# Designing a nanobody against a PIN family toxin

The target is a PIN family toxin component of a toxin-antitoxin system from Pseudomonadota.

Target sequence: MKVFLDTNVLVSALTTRGLCTELFEAVLQAHDLLISESVIVELERILPEKMGQPKTITKNFVALLRTEAQLVSGTAPFPSLPDADDEPIVASAIAGQAQVFVTGDKALLELQRVEHLAMISPRQFWEMCITNRYL

Starting nanobody, numbered sequentially along the chain: EVQVVESGGGLVQPGGSLRLSCAASGFTLSDFLVIMGWYRQAPGNQHERVAIIFSGGSTYYPDSVKGRFTISRDNAKNTGYLQMNSLKSEDTAVYYCAARSLLISAEPYWGQGTQVTVSS

A model of the two together, with the target as the first chain:
Amino acid sequence: MKVFLDTNVLVSALTTRGLCTELFEAVLQAHDLLISESVIVELERILPEKMGQPKTITKNFVALLRTEAQLVSGTAPFPSLPDADDEPIVASAIAGQAQVFVTGDKALLELQRVEHLAMISPRQFWEMCITNRYL
Amino acid sequence: EVQVVESGGGLVQPGGSLRLSCAASGFTLSDFLVIMGWYRQAPGNQHERVAIIFSGGSTYYPDSVKGRFTISRDNAKNTGYLQMNSLKSEDTAVYYCAARSLLISAEPYWGQGTQVTVSS
């Protein structure tokens, strides 16, 4: 399935050893990862500065993402969302024909769906993988 | 050099058990973002994934083996395992260990396989 991962899901995947780490591993094993260039730019800023990751680890993670993911970009008009900063990212997922958008953002999760794009939590996605044998 | 090597295959009767081993060298199975799995291939078929253990310890099994097969790893021995119980004739295949270190390599490291034959 085509899966778009939000920046904070990817930050958690690299910086913790929890659900987002295993979810990221599952996406790479059995799904098509979609991200936008803005996600990569944001990761390159956040990981070393806020999370204290060495620049070499950040570089290797970005290189992994550029190799494994399909980079997608949306154009205006953007969907109208509770946070305008989310509109370009969600538009990119829609333009890339993502089936699911994985996020911890409660405001996006409350929408449940934007056009054909399902807004789901990391736990919901993980349970879908296990139940539907998408691994 | 980086490699995984399977062992523990053999001939077993239906209803029997086997334990496969996957010895890793040149990398650490317990490292961050390392996934290990067991795959099998019968003649004329594609590879079937039969078990995964994720870096956090969560496991996945397809219905064909769920409840009968158990994947594990022993970090001290740098070795993964597949415990196979209640074996059936349809479990006859070459079994492969595969490991992927996501921060080091885009491609999995595959073993050469070990034969499991379930026959009366």

All structures and binding effects here are computed estimates, untested by experiment.

## Candidate 1

The starting nanobody, the first parent, receives Y to F at position 60 and L to Y at position 102. Its Y60, in CDR2, touches target L135, and L102, in CDR3, touches target L28. Is affinity enhanced?

Result: Yes, predicted affinity is greatly enhanced, and this candidate becomes the parent. F60 keeps target L135, while Y102 spans target L28 and L64. Binder L103 shifts from target F61 to L64. Better hydrophobic coverage may explain the gain, though this comparison cannot separate the mutations.

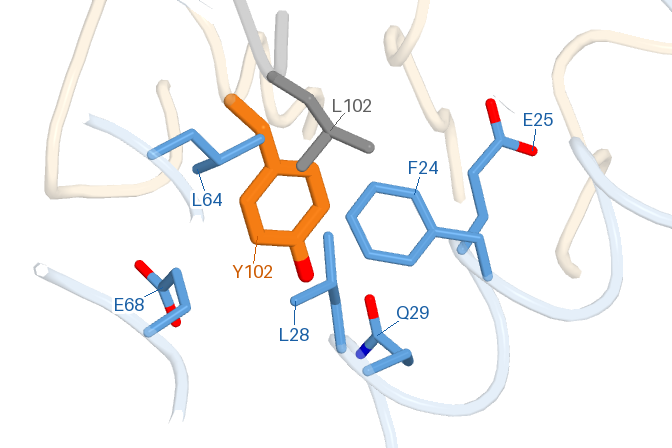
L to Y at position 102 near target L28, Q29 and L64, with the old side chain gray, the new one orange and target residues blue. These views use one predicted model apiece and draw its polar contacts as dashes; only those that persist from model to model count as bonds in the text.

## Candidate 2

Binder I35, in CDR1, touches target E25, and R100, in CDR3, forms a salt bridge with target E68. Which way does affinity move with I to R at position 35 and R to K at position 100?

Result: Sharply downward, by prediction, so the parent stays. The nanobody cannot be placed reliably, leaving no contacts to explain the loss.

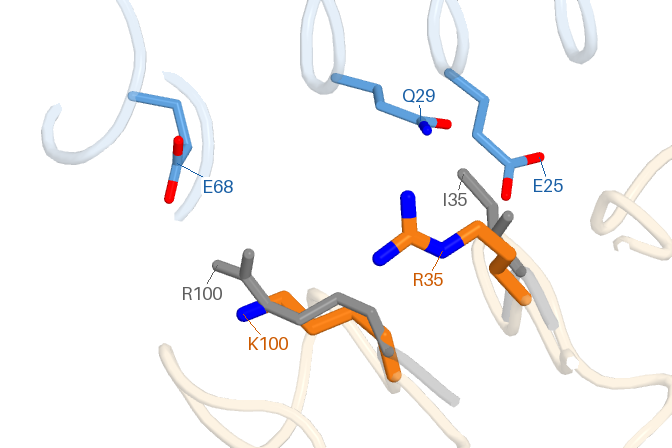
I to R at position 35 and R to K at position 100, with target E25, Q29 and E68.

## Candidate 3

Binder I35 rests against target E25, and F60 against target L135. With I to F at position 35 and F to Y at position 60, does the candidate bind less well than the parent?

Result: Yes, it is predicted to bind far less well and is dropped. F35 meets target Q29 instead of E25, while Y60 retains target L135. A ring may fit poorly at 35, but either mutation could contribute.

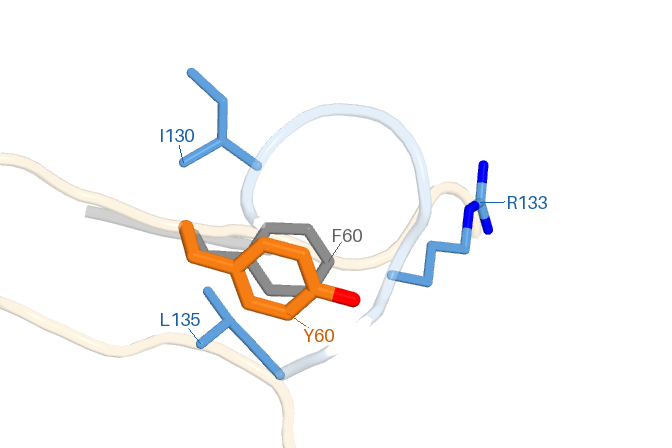
F to Y at position 60, with target I130, R133 and L135.

## Candidate 4

Binder L33, in CDR1, lies against target F24 and E25. Does L to V at position 33 enhance affinity?

Result: No, computed affinity is diminished, and L33 stays. V33 keeps these partners, and binder F32 and Y102 even gain contacts. The contacts do not explain the loss, though the shorter side chain may fill the space less snugly.

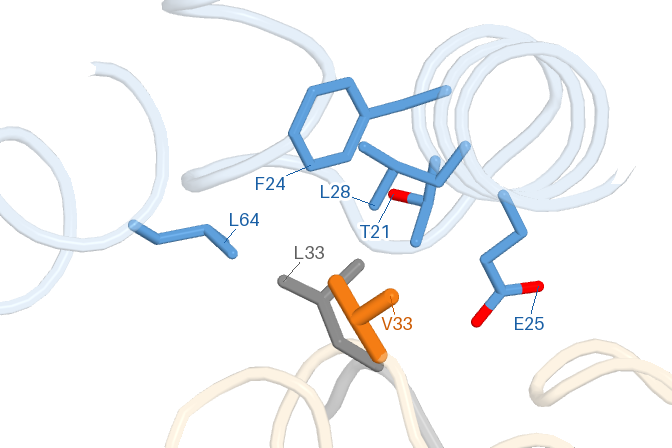
L to V at position 33, with target F24, E25 and L28.

## Candidate 5

Binder S30, in CDR1, hydrogen-bonds through its backbone to target R17. Where does affinity go with S to Q at position 30?

Result: Upward in the prediction, making this the new parent. Q30 keeps the backbone bond. Binder framework residue R49 gains a hydrogen bond to target Q29, the L103 backbone bonds to target N60, and L33 reaches target F61. Binder F32 loses target T21, and L103 loses target L64. The benefit may therefore be indirect.

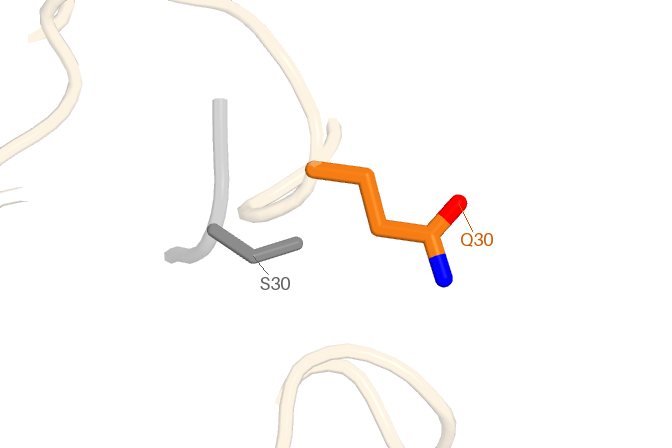
S to Q at position 30, with no target residue close enough to be drawn.

## Candidate 6

Binder R100 pairs with target E68, while L103 touches target F61 and bonds through its backbone to target N60. Do R to S at position 100 and L to I at position 103 weaken binding?

Result: Yes, modelled binding is weaker, and neither is kept. S100 hydrogen-bonds to target Q29, which loses its bond with binder R49, and I103 only grazes target L64. Losing the salt bridge is a plausible cost, although it is not isolated.

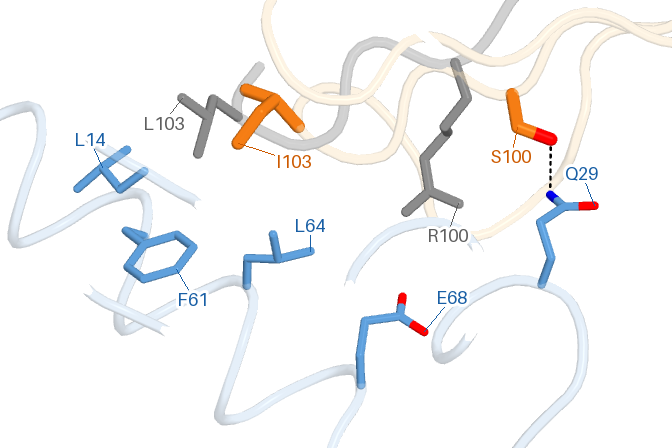
R to S at position 100 and L to I at position 103, with target Q29, F61, L64 and E68.

## Candidate 7

Binder Y102 covers target L28 and L64 and hydrogen-bonds to target Q29. Does Y to Q at position 102 improve on the parent's affinity?

Result: No, predicted affinity is greatly diminished, so Y102 remains. Q102 touches only target L28. A flexible, polar amide probably replaces the broad ring poorly against these leucines.

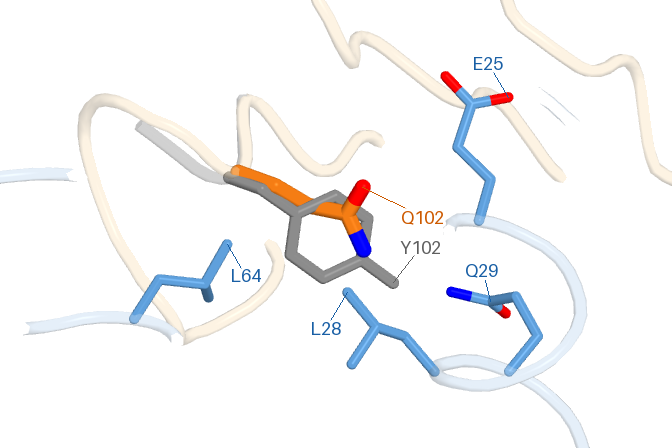
Y to Q at position 102, with target L28, Q29 and L64.

## Candidate 8

Y to L at position 102 restores the starting residue in place of the ring that contacts target L28, Q29 and L64. Which direction does affinity move?

Result: Downward, as computed, and the parent stands. L102 touches both leucines but lacks the hydrogen bond to target Q29. The loss is milder than with glutamine, suggesting that hydrophobic contact matters and that tyrosine's ring or hydroxyl adds to it.

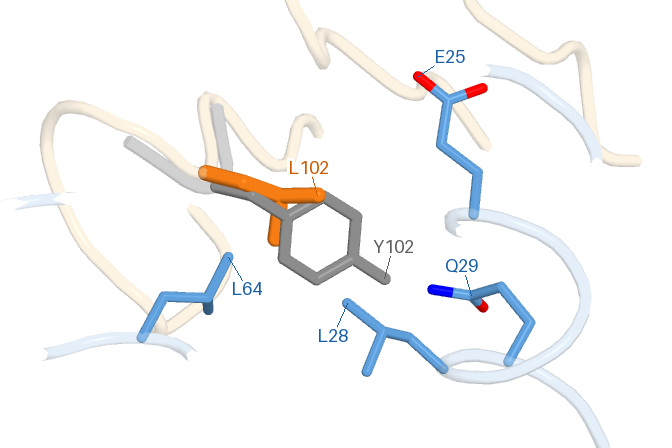
Y to L at position 102, with target L28, Q29 and L64.

## Candidate 9

Binder I35 sits against target E25 and Q29. With I to L at position 35, does the candidate bind less well?

Result: Yes, far less well by prediction, so I35 stays. L35 has the same partners, while binder L103 loses its backbone bond to target N60. Since these side chains are isomers, the fit may depend on isoleucine's branching close to the backbone.

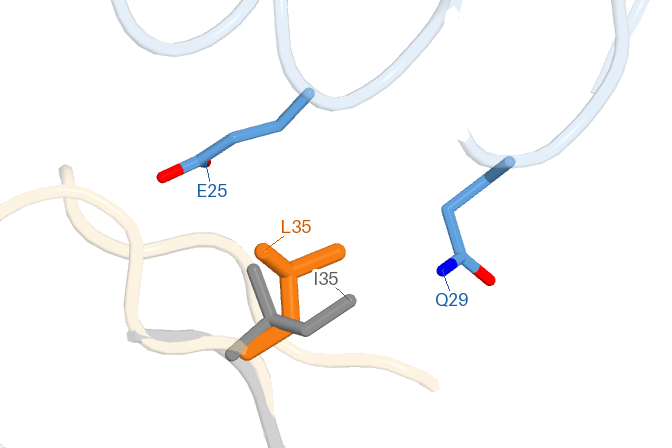
I to L at position 35, with target E25 and Q29.

## Candidate 10

Binder I35 contacts target E25 and Q29, and S55, in CDR2, hydrogen-bonds to target E25 through backbone and side chain. Do I to H at position 35 and S to R at position 55 enhance affinity?

Result: No, expected affinity is much diminished, and both are discarded. No dependable binding arrangement emerges, so the cause is unresolved. Offering a positive charge to a glutamate evidently does not guarantee a gain.

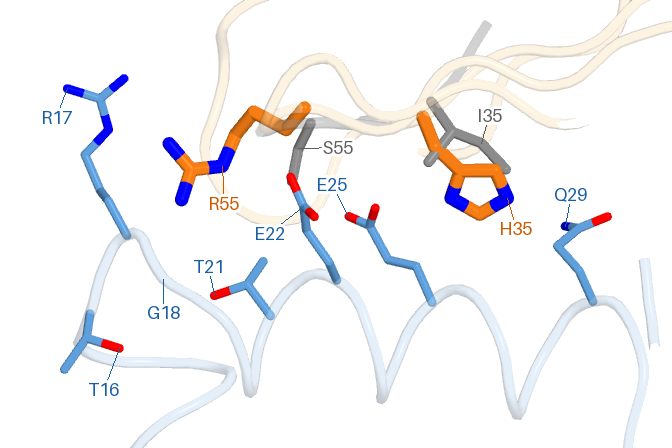
I to H at position 35 and S to R at position 55, with target E22, E25 and Q29.

## Candidate 11

Binder F54, in CDR2, nestles among target E22, E25, A26, W126 and L135. Which way does F to S at position 54 move affinity?

Result: Steeply downward in the prediction, and F54 is retained. The modelled complex is too uncertain to show new contacts. Serine probably cannot fill the space where the ring bridges separate stretches of the target.

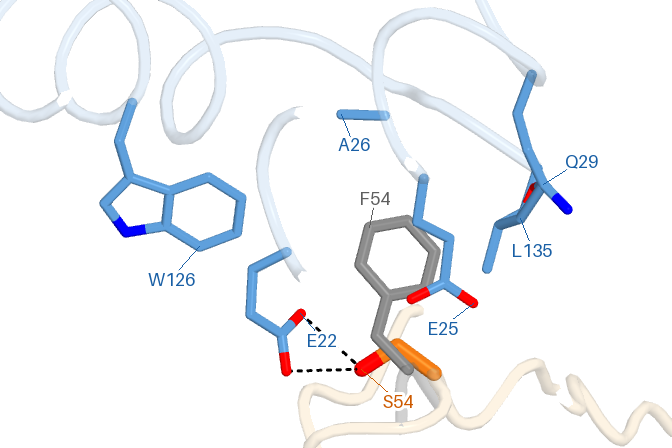
F to S at position 54, with target E22, E25, A26, W126 and L135.

## Candidate 12

Binder F60 now lies against target W126, I130 and L135. Does F to Y at position 60, on its own, weaken binding?

Result: Yes, predicted binding is weaker, so F60 stays. Y60 contacts target R133 and L135, leaving W126 and I130, and binder L103 loses its bond to target N60. The added hydroxyl may steer the ring away from this hydrophobic patch.

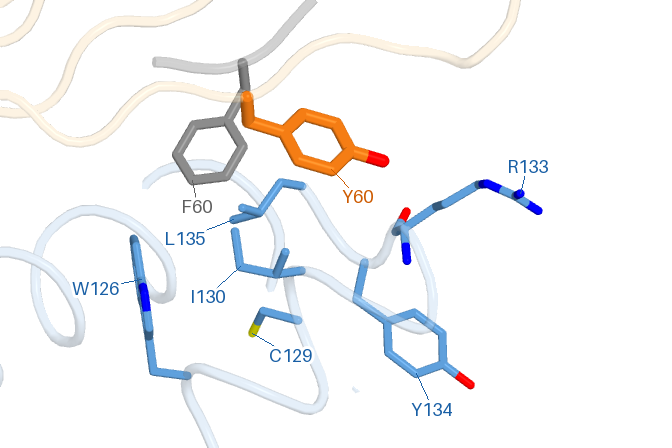
F to Y at position 60, with target W126, I130, R133 and L135.

## Candidate 13

Binder S58, in CDR2, touches target W126 and hydrogen-bonds to target E22 through backbone and hydroxyl. Is affinity enhanced by S to I at position 58?

Result: No, computed affinity is greatly diminished, and the parent is unchanged. I58 keeps the backbone bond and touches both residues, but the side-chain bond is gone. Placing hydrocarbon beside a carboxylate that has lost a bonding partner is probably costly.

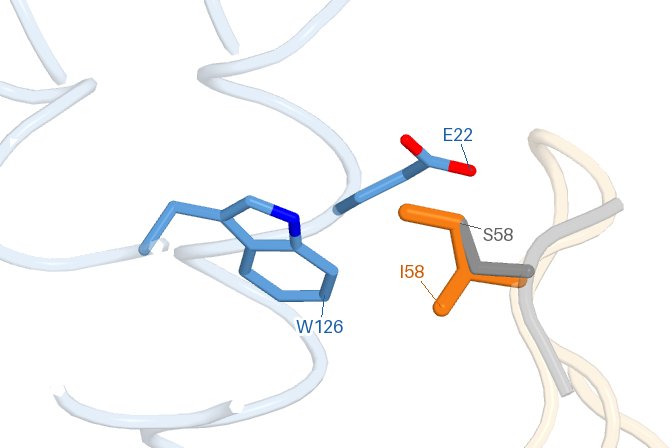
S to I at position 58, with target E22 and W126.

## Candidate 14

Binder L33 contacts target F24, E25 and F61. Where does affinity move with L to G at position 33?

Result: Far downward, as modelled, so L33 remains. G33 merely brushes target E25. Binder L103 loses target N60 and F61, and R49 loses target Q29, although F32 gains contacts. Alongside valine's milder loss, this suggests that position 33 needs enough hydrophobic bulk.

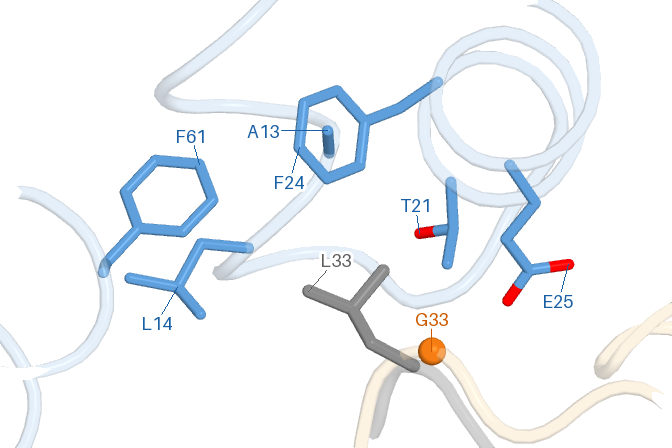
L to G at position 33, with target F24, E25 and F61.

## Candidate 15

Binder G57, in CDR2, makes a backbone hydrogen bond to target E22. With G to N at position 57, does the candidate bind less well?

Result: Yes, it is expected to bind less well and is set aside. N57 preserves the bond, while binder L103 loses its bond to target N60. Local contacts offer no explanation, though glycine may accommodate the loop's turn more easily.

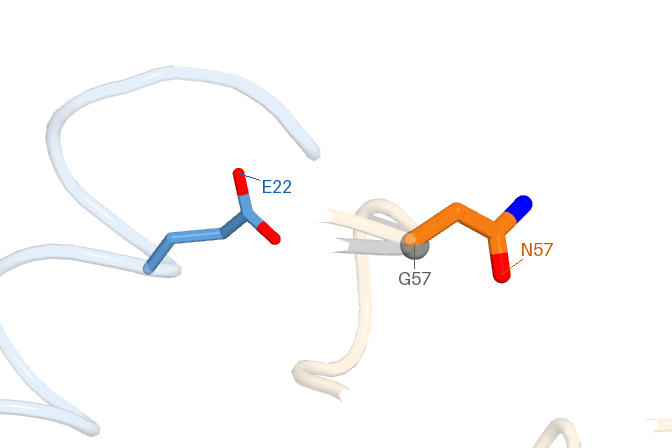
G to N at position 57, with target E22.

## Candidate 16

Binder F32, in CDR1, rests on target L14, T15, T16 and R17. Does F to N at position 32 enhance affinity over the parent?

Result: Yes, predicted affinity is enhanced, and this candidate becomes the parent. N32 hydrogen-bonds to the backbone of target A13, L14 and T16. Its amide probably satisfies polar groups where a helix gives way to a loop, which the ring could only cover.

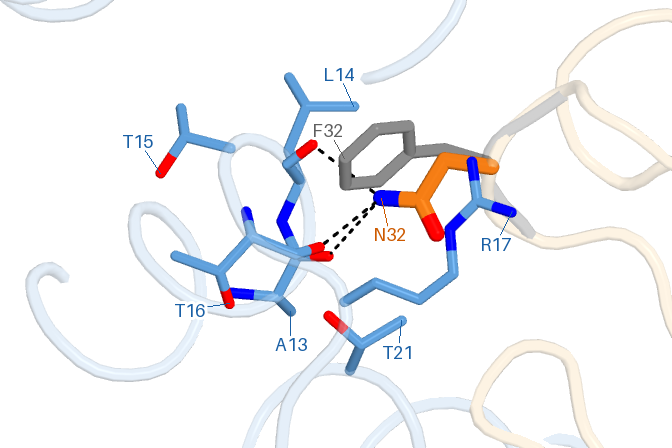
F to N at position 32, with target A13, L14, T15, T16 and R17.

## Candidate 17

Binder S55 and S58 bond through backbone and hydroxyl to target E25 and E22, respectively, and S58 also touches target W126. Which way does affinity move with S to N at position 55 and S to Y at position 58?

Result: Sharply downward by prediction, and neither is kept. The backbone bonds survive and Y58 reaches target W126, I130 and L135, but the side-chain bonds disappear. Added hydrophobic contact apparently cannot compensate, though each mutation's share is unknown.

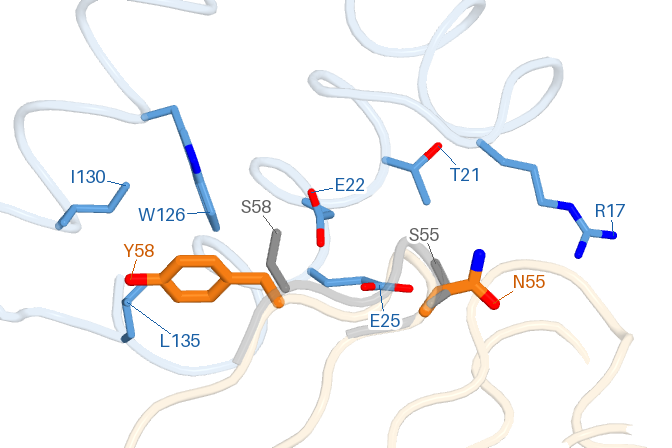
S to N at position 55 and S to Y at position 58, with target E22, E25, W126, I130 and L135.

## Candidate 18

Binder I35 touches target E25 and Q29, and F54 touches target E22, E25, A26, W126 and L135. Do I to A at position 35 and F to R at position 54 weaken binding?

Result: Yes, modelled binding is far weaker, and the parent stands. A35 scarcely reaches its partners. R54 contacts target E25 and A26 and hydrogen-bonds to Q29, but abandons E22, W126 and L135. Binder F60 also loses target W126 and I130. Together, the mutations probably loosen the hydrophobic centre of the interface.

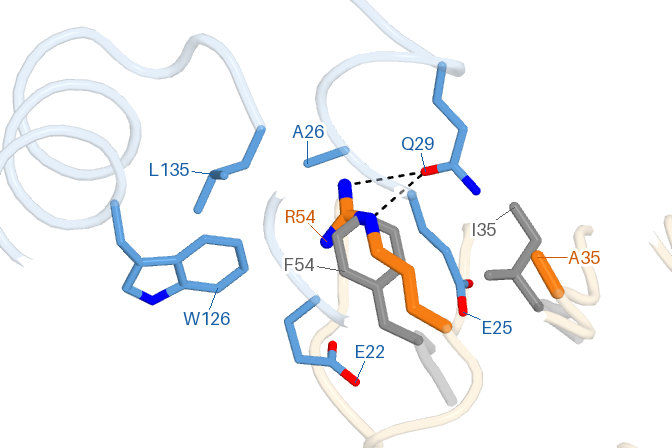
I to A at position 35 and F to R at position 54, with target E25, A26, Q29, W126 and L135.

## What this target wants from a binder

Candidate 16 is the best overall and is predicted to bind far better than the starting nanobody. It carries S to Q at position 30, F to N at position 32, Y to F at position 60 and L to Y at position 102.

Final sequence: EVQVVESGGGLVQPGGSLRLSCAASGFTLQDNLVIMGWYRQAPGNQHERVAIIFSGGSTFYPDSVKGRFTISRDNAKNTGYLQMNSLKSEDTAVYYCAARSYLISAEPYWGQGTQVTVSS

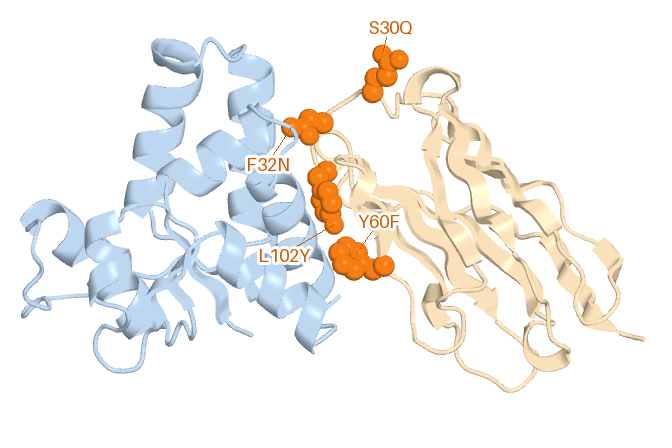
The final complex, with the target pale blue, the binder pale orange and side chains that differ from the start as orange spheres.

In CDR2, the predictions favor nonpolar rings at binder positions 54 and 60, against the patch around target W126 and L135. Between them, they favor a compact loop of S55, G56, G57 and S58, offering backbone and hydroxyl hydrogen bonds to target E22 and E25.

In CDR1, they favor a small amide at 32 for the target backbone, leucine at 33 against target F24, and isoleucine at 35 against target E25 and Q29. Glutamine at 30 helps for less clear reasons. In CDR3, they favor tyrosine at 102, which combines contact with target L28 and L64 with a bond to target Q29. Keeping binder R100, opposite target E68, and L103 looks prudent, although neither is mutated alone.

The predictions argue against shrinking binder residue 33 or 54, altering the branching at 35, enlarging G57, trading the hydroxyl at 58 for hydrophobic bulk, adding a hydroxyl at 60, or removing the ring at 102.